# Mutating a nanobody against tubulin-specific chaperone A

The target was tubulin-specific chaperone A from Tilletia, possibly just one domain of it, and the binder was a nanobody.

Target sequence: MSNPILFEASSVGAQAANEAFDAYQHTLNKDADRLDHAEAKSQLIRKVRLIVDAAIDRFQEQNDDIVSPDARKEARTVAEEAVVTLLDSEGVRDLQATS

Starting design: QVQLQESGGGLVQAGGSLRLSCAASGRTSSINGMGWFRQAPGKEREFVAAIILLTGRTYDADSVKGRFAISRDNAKNTVYLQMNSLKPEDTAVYYCAARDKYYPSLGKFLANYWGQGTQVTVSS

The two are predicted to dock like this:
């Protein structure tokens, strides 16, 4: 079992969450017209899954290699957890968290 | 643009404990993960443990699961590797590593940034 592959997959997931949340934040910063939390969460989860799958598909194509189902699942799981964490802590772009 | 500084290595008897530290400096807001790798003489570098800085999710190699624990202090840009129940097989140079969130490296499971390494020697 290669945990470096799972860590690399999780980094793809974290990157997807940042990308999706940054795009969502642009709409929040314009007006008070916000999706409710459940709708935002659902849309962000779906978006991060698409971003993760696209990134992995591009990697497989560029390297003529197959990412295991476990690694893809890990990337998706991390992306969903991370984007929900961002939404819950940063709903408006007021970035008090450190990282 | 990110510098990593390890500390805490040394000589310890089997069954003992050590805690490694890795402090990141520079453009630390650009990293999304940190971890530890090790390399014993005559062997390839191997993954030990890593943590996703945003969520705190951790990953451990099977060979160290239950004995080693990675943790973070985001305020200090530092990760720790608590090593318990050390075995002679754990003898290696331990390297801190970090991943940049803006620099894709999927499929190349090399970190973007590496520390200089700290020696851990476990005597029987």
């Amino acid at each position: 079992m290669s945990n470096p592959i799972l860590f690399e997959a999780s980094s793809v997931g974290a990157q997807a969450a940042n990308e999706a949340f940054d795009a969502y934040q642009h709409t929040l910063n314009k007006d008070a017209d916000r999706l409710d939390h459940a709708e935002a969460k659902s849309q962000l989860i779906r978006k991060v899954r698409l971003i993760v799958d696209a990134a992995i598909d591009r990697f497989q194509e560029q390297n003529d290699d197959i990412v295991s189902p476990d690694a893809r699942k890990e990337a998706r799981t991390v992306a969903e957890e991370a984007v929900v964490t961002l939404l819950d802590s940063e709903g408006v772009r007021d970035l008090q968290a450190t990282s | 643009q990110v510098q990593l500084q390890e500390s805490g290595g040394g000589l310890v008897q089997a069954g003992g404990s050590l805690r490694l530290s890795c402090a990141a400096s520079g453009r630390t807001s650009s990293i999304n993960g940190m971890g530890w790798f090790r390399q014993a003489p005559g062997k390839e570098r191997e993954f030990v443990a890593a943590i996703i800085l945003l969520t705190g999710r951790t990953y451990d190699a099977d060979s160290v699961k239950g004995r080693f624990a990675i943790s973070r202090d985001n305020a200090k840009n530092t990760v720790y590797l608590q090593m318990n129940s050390l075995k002679p097989e754990d003898t290696a140079v331990y390297y801190c590593a970090a991943r940049d969130k803006y620099y894709p490296s999927l499929g190349k499971f090399l970190a973007n940034y590496w520390g200089q390494g700290t020696q851990v020697t476990v005597s029987s």

Residues are numbered sequentially along each chain, without an antibody numbering scheme. Every structure here, and every verdict on binding, came from computation rather than experiment.

The starting nanobody sat against a helical surface. Its Ala50, Ile52, Tyr59 and Arg99 gathered around the target's Phe7, while Arg57 formed salt bridges with the target's Glu74 and Glu81, and Arg99 another with Glu8. At one end, the binder's Leu54 and Thr55 met the target's Ala82. At the other, its Phe47 and Phe109 rested on the target's Pro4, with Leu106 in a nearby hydrophobic patch. Mutations were always made in the binder, starting from the running best.

1. The first design combined L54E in CDR2 with L110D in CDR3. Leu54 had lain against the target's Ala82 and Leu86, while Leu110 only grazed its Glu8. Predicted binding was reduced, and no reliable pose emerged. Either acid could have been responsible, since one faced a nonpolar patch and the other a like charge.

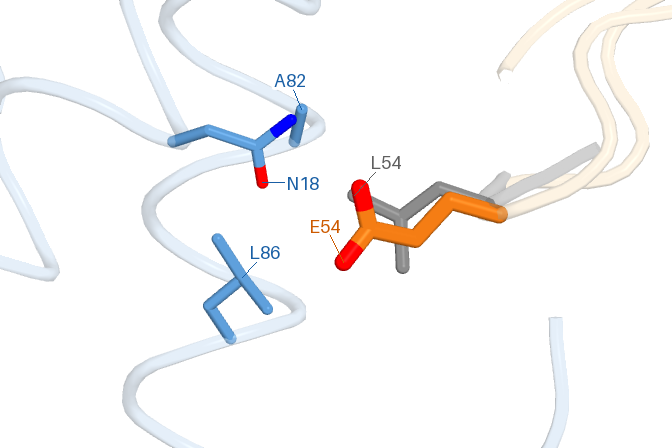
L54E laid onto the earlier pose near the target's Asn18, Ala82 and Leu86, with the old side chain gray, the new one orange and target residues blue. These views use one predicted model apiece and draw its polar contacts as dashes; the text counts only contacts that most of the models share.

2. L106F and F109L swapped two CDR3 side chains. Leu106 had touched the target's Val12, Ile56 and Phe59, and Phe109 its Pro4. Predicted binding was essentially unchanged, so the starting design stayed. Phe106 kept those partners and added the target's Val67, Leu109 merely brushed Glu8, and the binder's Asn32 gained a hydrogen bond to the backbone of Ser11. Gains and losses may have cancelled.

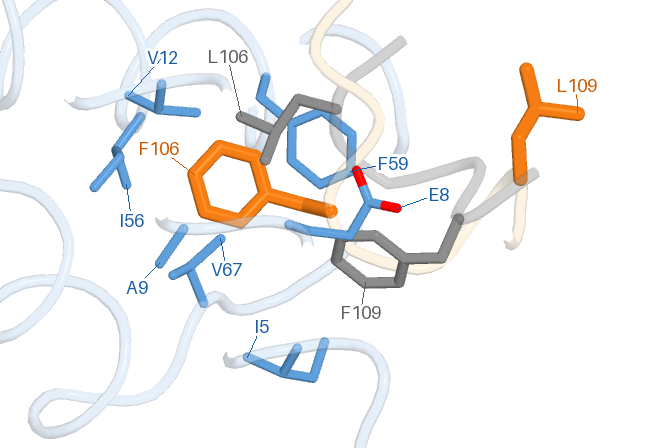
L106F and F109L with target residues including Glu8, Val12, Ile56, Phe59 and Val67.

3. Next came S29D, R57E and F109H. Ser29 in CDR1 had no stable contact, Arg57 in CDR2 bridged the target's Glu74 and Glu81, and Phe109 covered its Pro4. The trio was predicted to weaken binding and could not be placed with confidence. Putting an acid beside two glutamates was the likeliest cause, though that mutation was not tested alone.

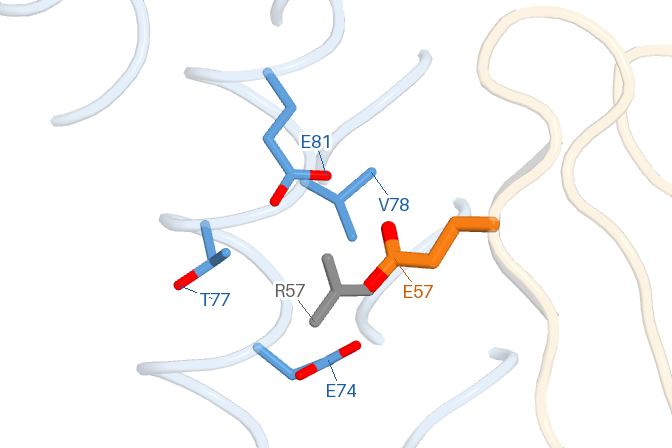
R57E laid onto the earlier pose beside the target's Glu74, Thr77, Val78 and Glu81.

4. G33L enlarged a CDR1 residue that scarcely reached the target's Phe7, and R57Q neutralized the partner of its Glu74 and Glu81. Predicted binding was reduced, with no dependable pose. Glutamine cannot form salt bridges, which offered one explanation, but a poorly fitting leucine was another.

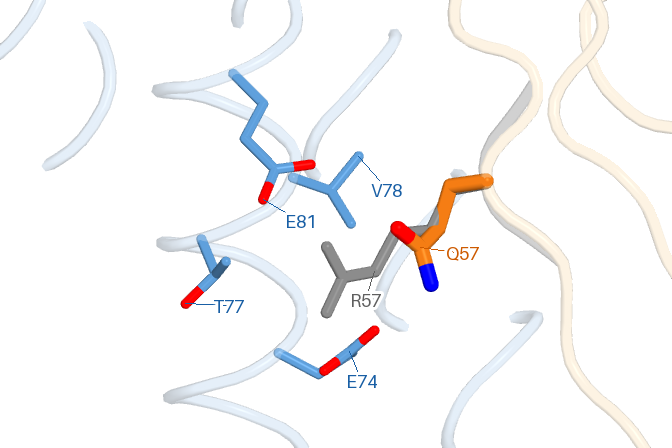
R57Q on the earlier pose with the target's Glu74, Thr77, Val78 and Glu81.

5. Y59L replaced a CDR2 tyrosine that touched the target's Leu6, Phe7, Ser10 and Glu74 and hydrogen-bonded to the last. This was predicted to weaken binding, and the pose became uncertain. Leucine lacks both the flat ring and the hydroxyl, so it probably suited this partly polar site less well.

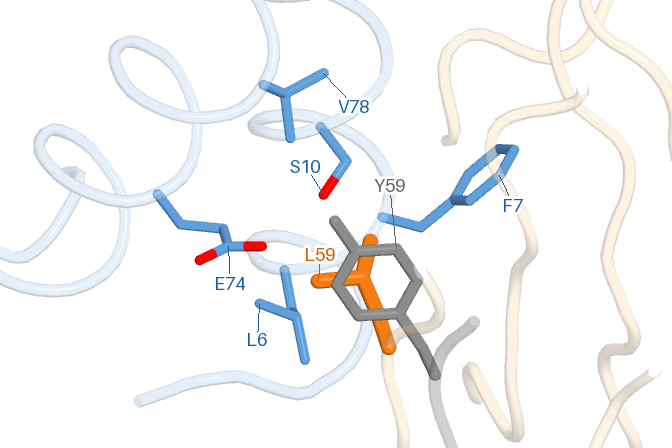
Y59L among the target's Leu6, Phe7, Ser10, Glu74 and Val78.

6. M34V shortened a CDR1 residue in marginal contact with the target's Phe7. Predicted binding held about level, and the mutation was not kept. Valine's contact was just as faint, suggesting that this side chain contributed little to the interface.

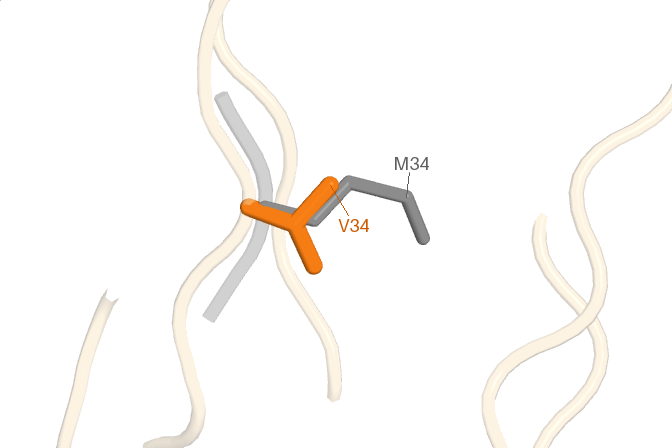
M34V, with no target residue close enough to draw.

7. G33I returned to the glycine at the edge of the target's Phe7. Predicted binding was improved, and this became the running best. Ile33 pressed against the target's Phe7 and Ser11, probably filling space that glycine had left empty. The pose shifted too: the binder's Phe47 gave up Asn3 and gained Phe7, while its Ile52 traded Phe7 and Ser10 for Val78.

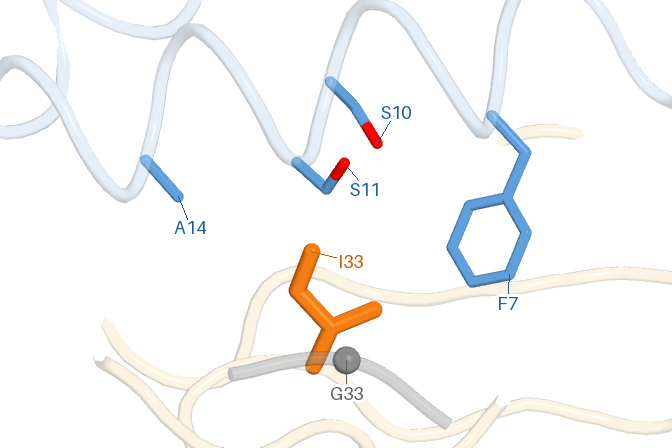
G33I beside the target's Phe7, Ser10, Ser11 and Ala14.

8. L54R and T55H altered neighbors in CDR2. Leu54 now lay on the target's Ala82, Thr85 and Leu86, and Thr55 on its Glu81 and Ala82. The pair was predicted to weaken binding sharply, leaving no trustworthy pose. Two larger, polar side chains may have been hard to accommodate on this mostly nonpolar stretch of helix.

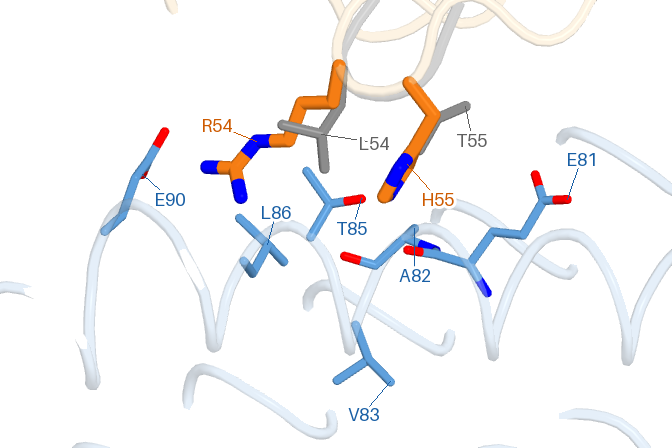
L54R and T55H laid onto the earlier pose near target residues including Glu81, Ala82, Thr85 and Leu86.

9. L106T changed a CDR3 leucine that by now only skimmed the target's Ala55 and Phe59. Predicted binding was reduced, and the model settled on no clear pose. Such light contacts did not explain the loss, which may have depended on how the surrounding loop was arranged.

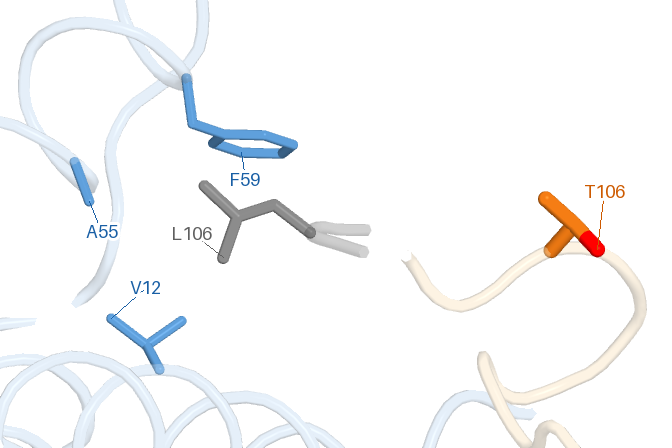
L106T on the earlier pose near the target's Val12, Ala55 and Phe59.

10. Y59S and F109I removed two aromatic rings. Tyr59 had touched the target's Leu6 and Ser10 and hydrogen-bonded to Glu74, while Phe109 met its Phe7 and made a backbone hydrogen bond to Glu8. Predicted binding was about the same, and neither mutation was retained. Ser59 and Ile109 only grazed Glu74 and Glu8, respectively, but a shifted pose brought the binder's Asn32, Ile52 and Arg57 against the target's Ala14, Ser10 and Thr77. That may have compensated, so the tyrosine was not indispensable.

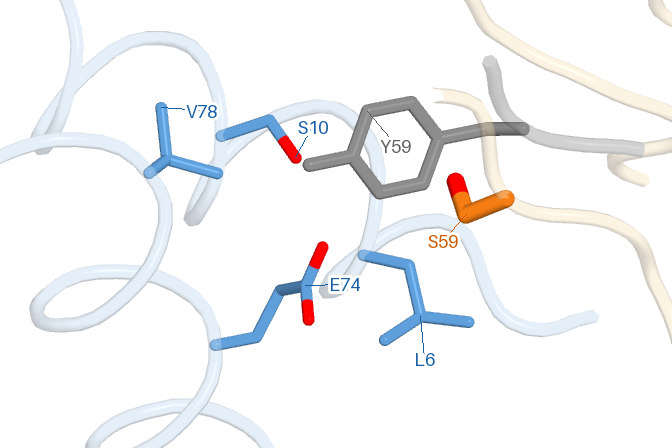
Y59S with the target's Leu6, Ser10, Glu74 and Val78.

11. I33A trimmed the side chain resting on the target's Phe7 and Ser11 to a methyl group. Predicted binding was greatly reduced, with no convincing pose. Alanine was presumably too short to fill the space, although that alone did not account for so large a drop, given that the starting design had managed with glycine.

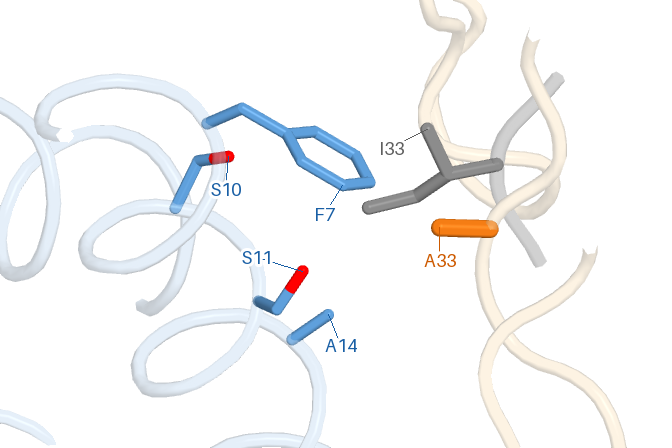
I33A facing the target's Phe7, Ser10, Ser11 and Ala14.

12. I33L reshaped the same contact with the target's Phe7 and Ser11, while G107S altered a CDR3 glycine lightly touching its Glu8 and Phe59. The combination was predicted to weaken binding and gave no reliable pose. Leucine branches one carbon farther out than isoleucine and may have fitted poorly, but as in design 4, a second mutation clouded the reading.

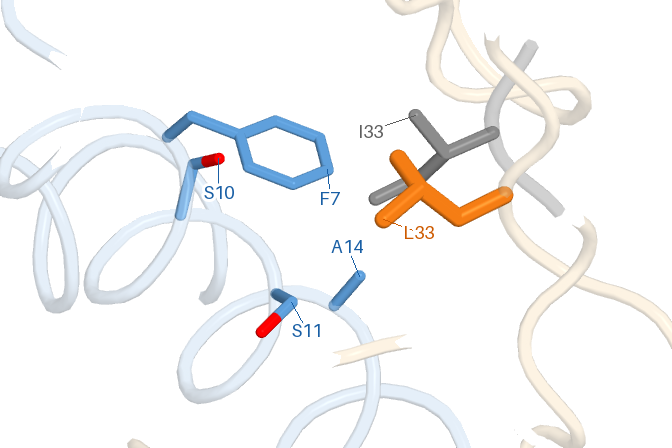
I33L next to the target's Phe7, Ser10, Ser11 and Ala14.

13. T55I changed the CDR2 threonine lying against the target's Glu81 and Ala82. It was predicted to strengthen binding and joined G33I in the running best. Ile55 kept the same partners. Replacing a hydroxyl with an ethyl group likely gave better nonpolar contact with the alanine and the glutamate's carbon chain.

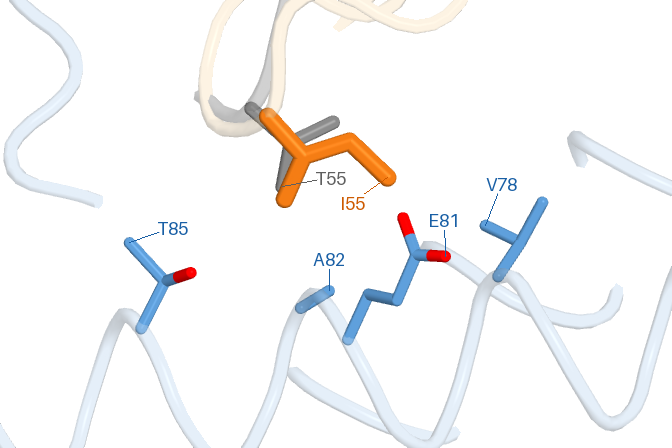
T55I with the target's Val78, Glu81, Ala82 and Thr85.

14. T28R put a long, positive side chain at a CDR1 position with no lasting target contact. Predicted binding was effectively unchanged, and the running best stood. The arginine found no steady partner either, presumably remaining in solvent.

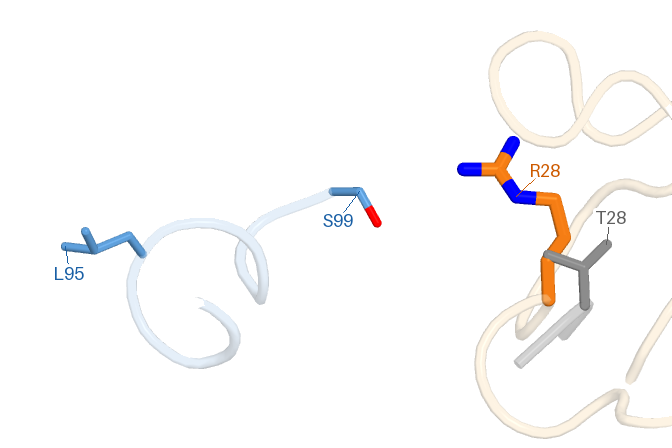
T28R with the target's Leu95 and Ser99.

15. S29A and I31V changed two CDR1 residues without stable contacts, and G107E replaced the glycine that brushed the target's Glu8. Predicted binding stayed much the same, so none was carried forward. None of the new residues engaged the target consistently, which probably explained why they were tolerated.

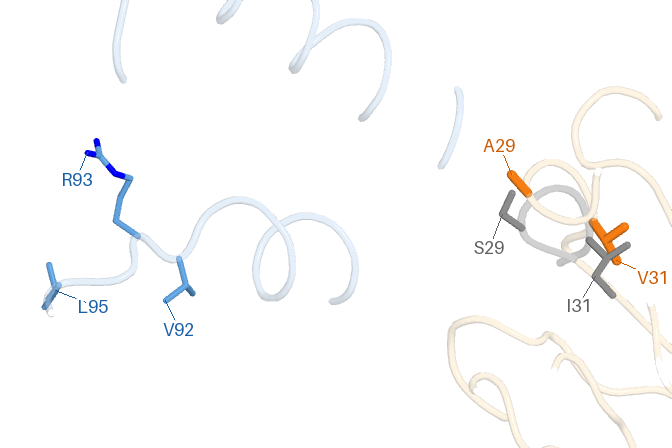
S29A and I31V with the target's Val92, Arg93 and Leu95.

16. K101Y, Y102R and L106T all fell in CDR3. Lys101 had lain against the target's Asn18, Tyr102 had no steady partner, and Leu106 just reached its Val12. Predicted binding was improved, and all three entered the running best. In a shifted pose, Tyr101 kept Asn18 and made a backbone hydrogen bond to the target's Gln15, Thr106 hydrogen-bonded to its Gln62, and Arg102 stayed free. The binder's Ile52 also gained Ser10 and Ala14, and its Arg99 gained Phe7. No single mutation could be credited, but the contrast with design 9 suggested that threonine's effect depended on its surroundings.

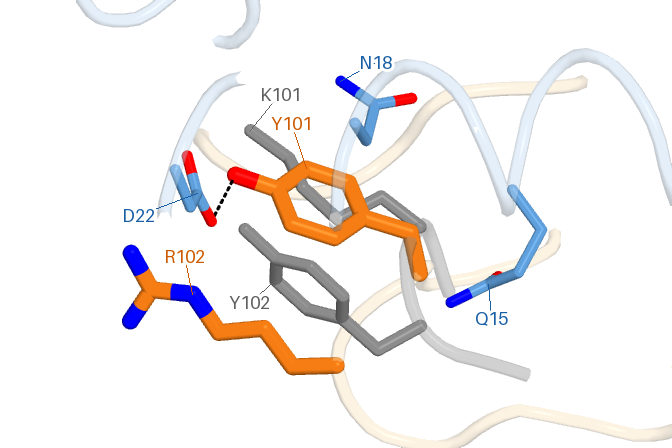
K101Y and Y102R, with the old binder laid onto the new pose, near the target's Gln15, Asn18 and Asp22.

17. L54W and Y59K changed two CDR2 contacts. Leu54 had covered the target's Ala82, Thr85 and Leu86, and Tyr59 had spanned its Leu6, Phe7, Ser10 and Glu74, hydrogen-bonding to the glutamate. Predicted binding was reduced by a wide margin, and no pose was convincing. Tryptophan may have been too bulky, or lysine a poor match for the nonpolar residues beside Glu74.

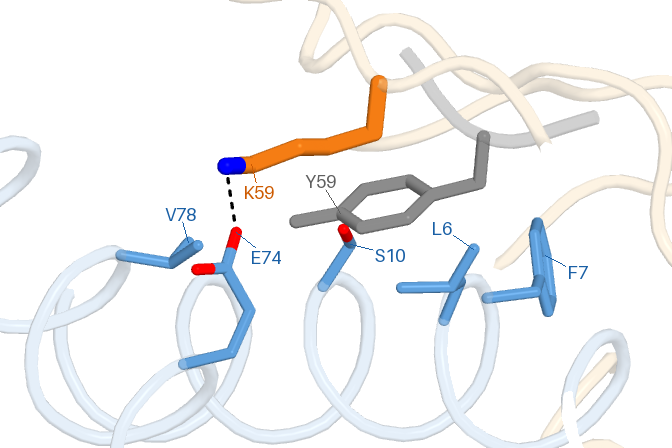
Y59K among the target's Leu6, Phe7, Ser10, Glu74 and Val78.

18. I33T put a smaller, polar residue where isoleucine met the target's Phe7 and Ser11. This was predicted to weaken binding. Thr33 held Phe7 but lost Ser11, and the pose moved. The binder's Tyr59 and Arg99 left Phe7, and its Asp62 lost a hydrogen bond to Asn3. New contacts from its Arg99 to Ser11 and Gln15, and from Tyr101 to Gln15, apparently did not compensate. Threonine branches like isoleucine, so size and hydrophobicity seemed to matter as well as shape.

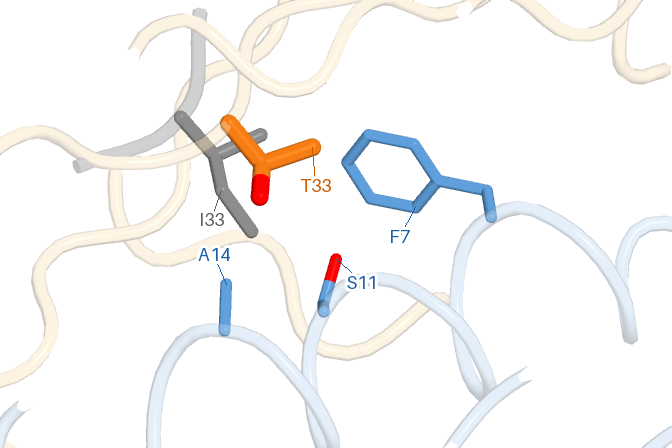
I33T with the target's Phe7, Ser11 and Ala14.

19. G107E and K108L changed adjacent CDR3 residues. Gly107 had grazed the target's Glu8 and Asn63. Lys108 had touched its Glu8, Phe59 and Asn63, with a backbone hydrogen bond to Asn63 and a salt bridge to Asp65. The pair was predicted to strengthen binding and became the running best. Glu107 had no steady partner, while Leu108 nestled against the target's Glu8, Val12 and Phe59 and made a backbone hydrogen bond to Ser11. The binder's Phe109 gained Phe7 and Ser11, Ile52 lost Ala14, and Arg99 exchanged Phe7 and its Glu8 salt bridge for a hydrogen bond to Gln15. Leucine's hydrophobic fit plausibly outweighed the lost salt bridges, though it was never tested alone.

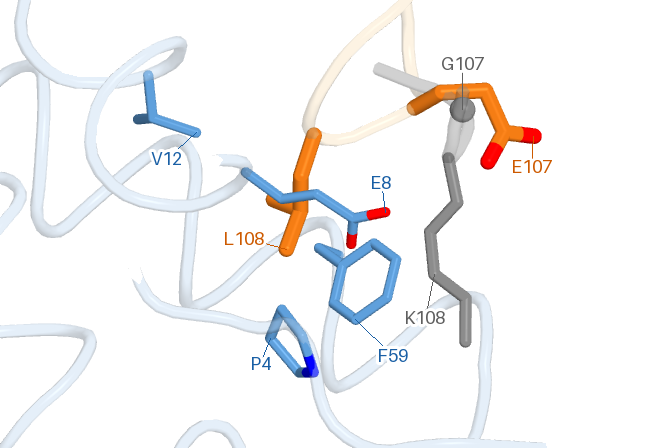
K108L and G107E, with the old binder laid onto the new pose, near the target's Pro4, Glu8, Val12 and Phe59.

Design 19 was the best overall, carrying G33I, T55I, K101Y, Y102R, L106T, G107E and K108L. Its predicted binding was greatly improved over the start, and its interface was modelled with confidence.

Final design: QVQLQESGGGLVQAGGSLRLSCAASGRTSSINIMGWFRQAPGKEREFVAAIILLIGRTYDADSVKGRFAISRDNAKNTVYLQMNSLKPEDTAVYYCAARDYRYPSTELFLANYWGQGTQVTVSS

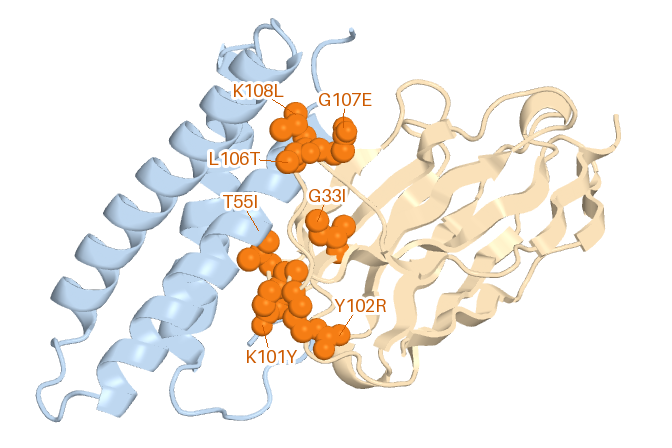
The whole final complex, with the target pale blue, the binder pale orange and side chains that differ from the start as orange spheres.

Against this target, the predictions favored hydrophobic side chains of the right size and shape. The target's Phe7 was central, surrounded by the binder's Ile33, Phe47, Ala50, Tyr59 and Phe109. Position 33 did best with isoleucine, ahead of glycine, alanine and threonine. Isoleucine was also favored at binder position 55, where it and Leu54 covered the helix from Val78 to Leu86, and Leu108 appeared to suit the target's Val12 and Phe59.

Polar contacts bordered these patches. The predictions favored keeping the binder's Arg57 for the target's Glu74 and Glu81, with Tyr59 as the safest choice beside it. The binder's Arg99 and the backbone of Tyr101 hydrogen-bonded to the target's Gln15, and its Asn32 to Asn18.

The changes to avoid, by these predictions, were a small or polar replacement for Ile33 and leucine at binder position 59. Charged or bulky residues at 54 and the loss of Arg57 also looked unfavorable, though they only appeared alongside other mutations. The substitutions at binder positions 28, 31 and 34, which made little or no contact, left predicted binding about where it was.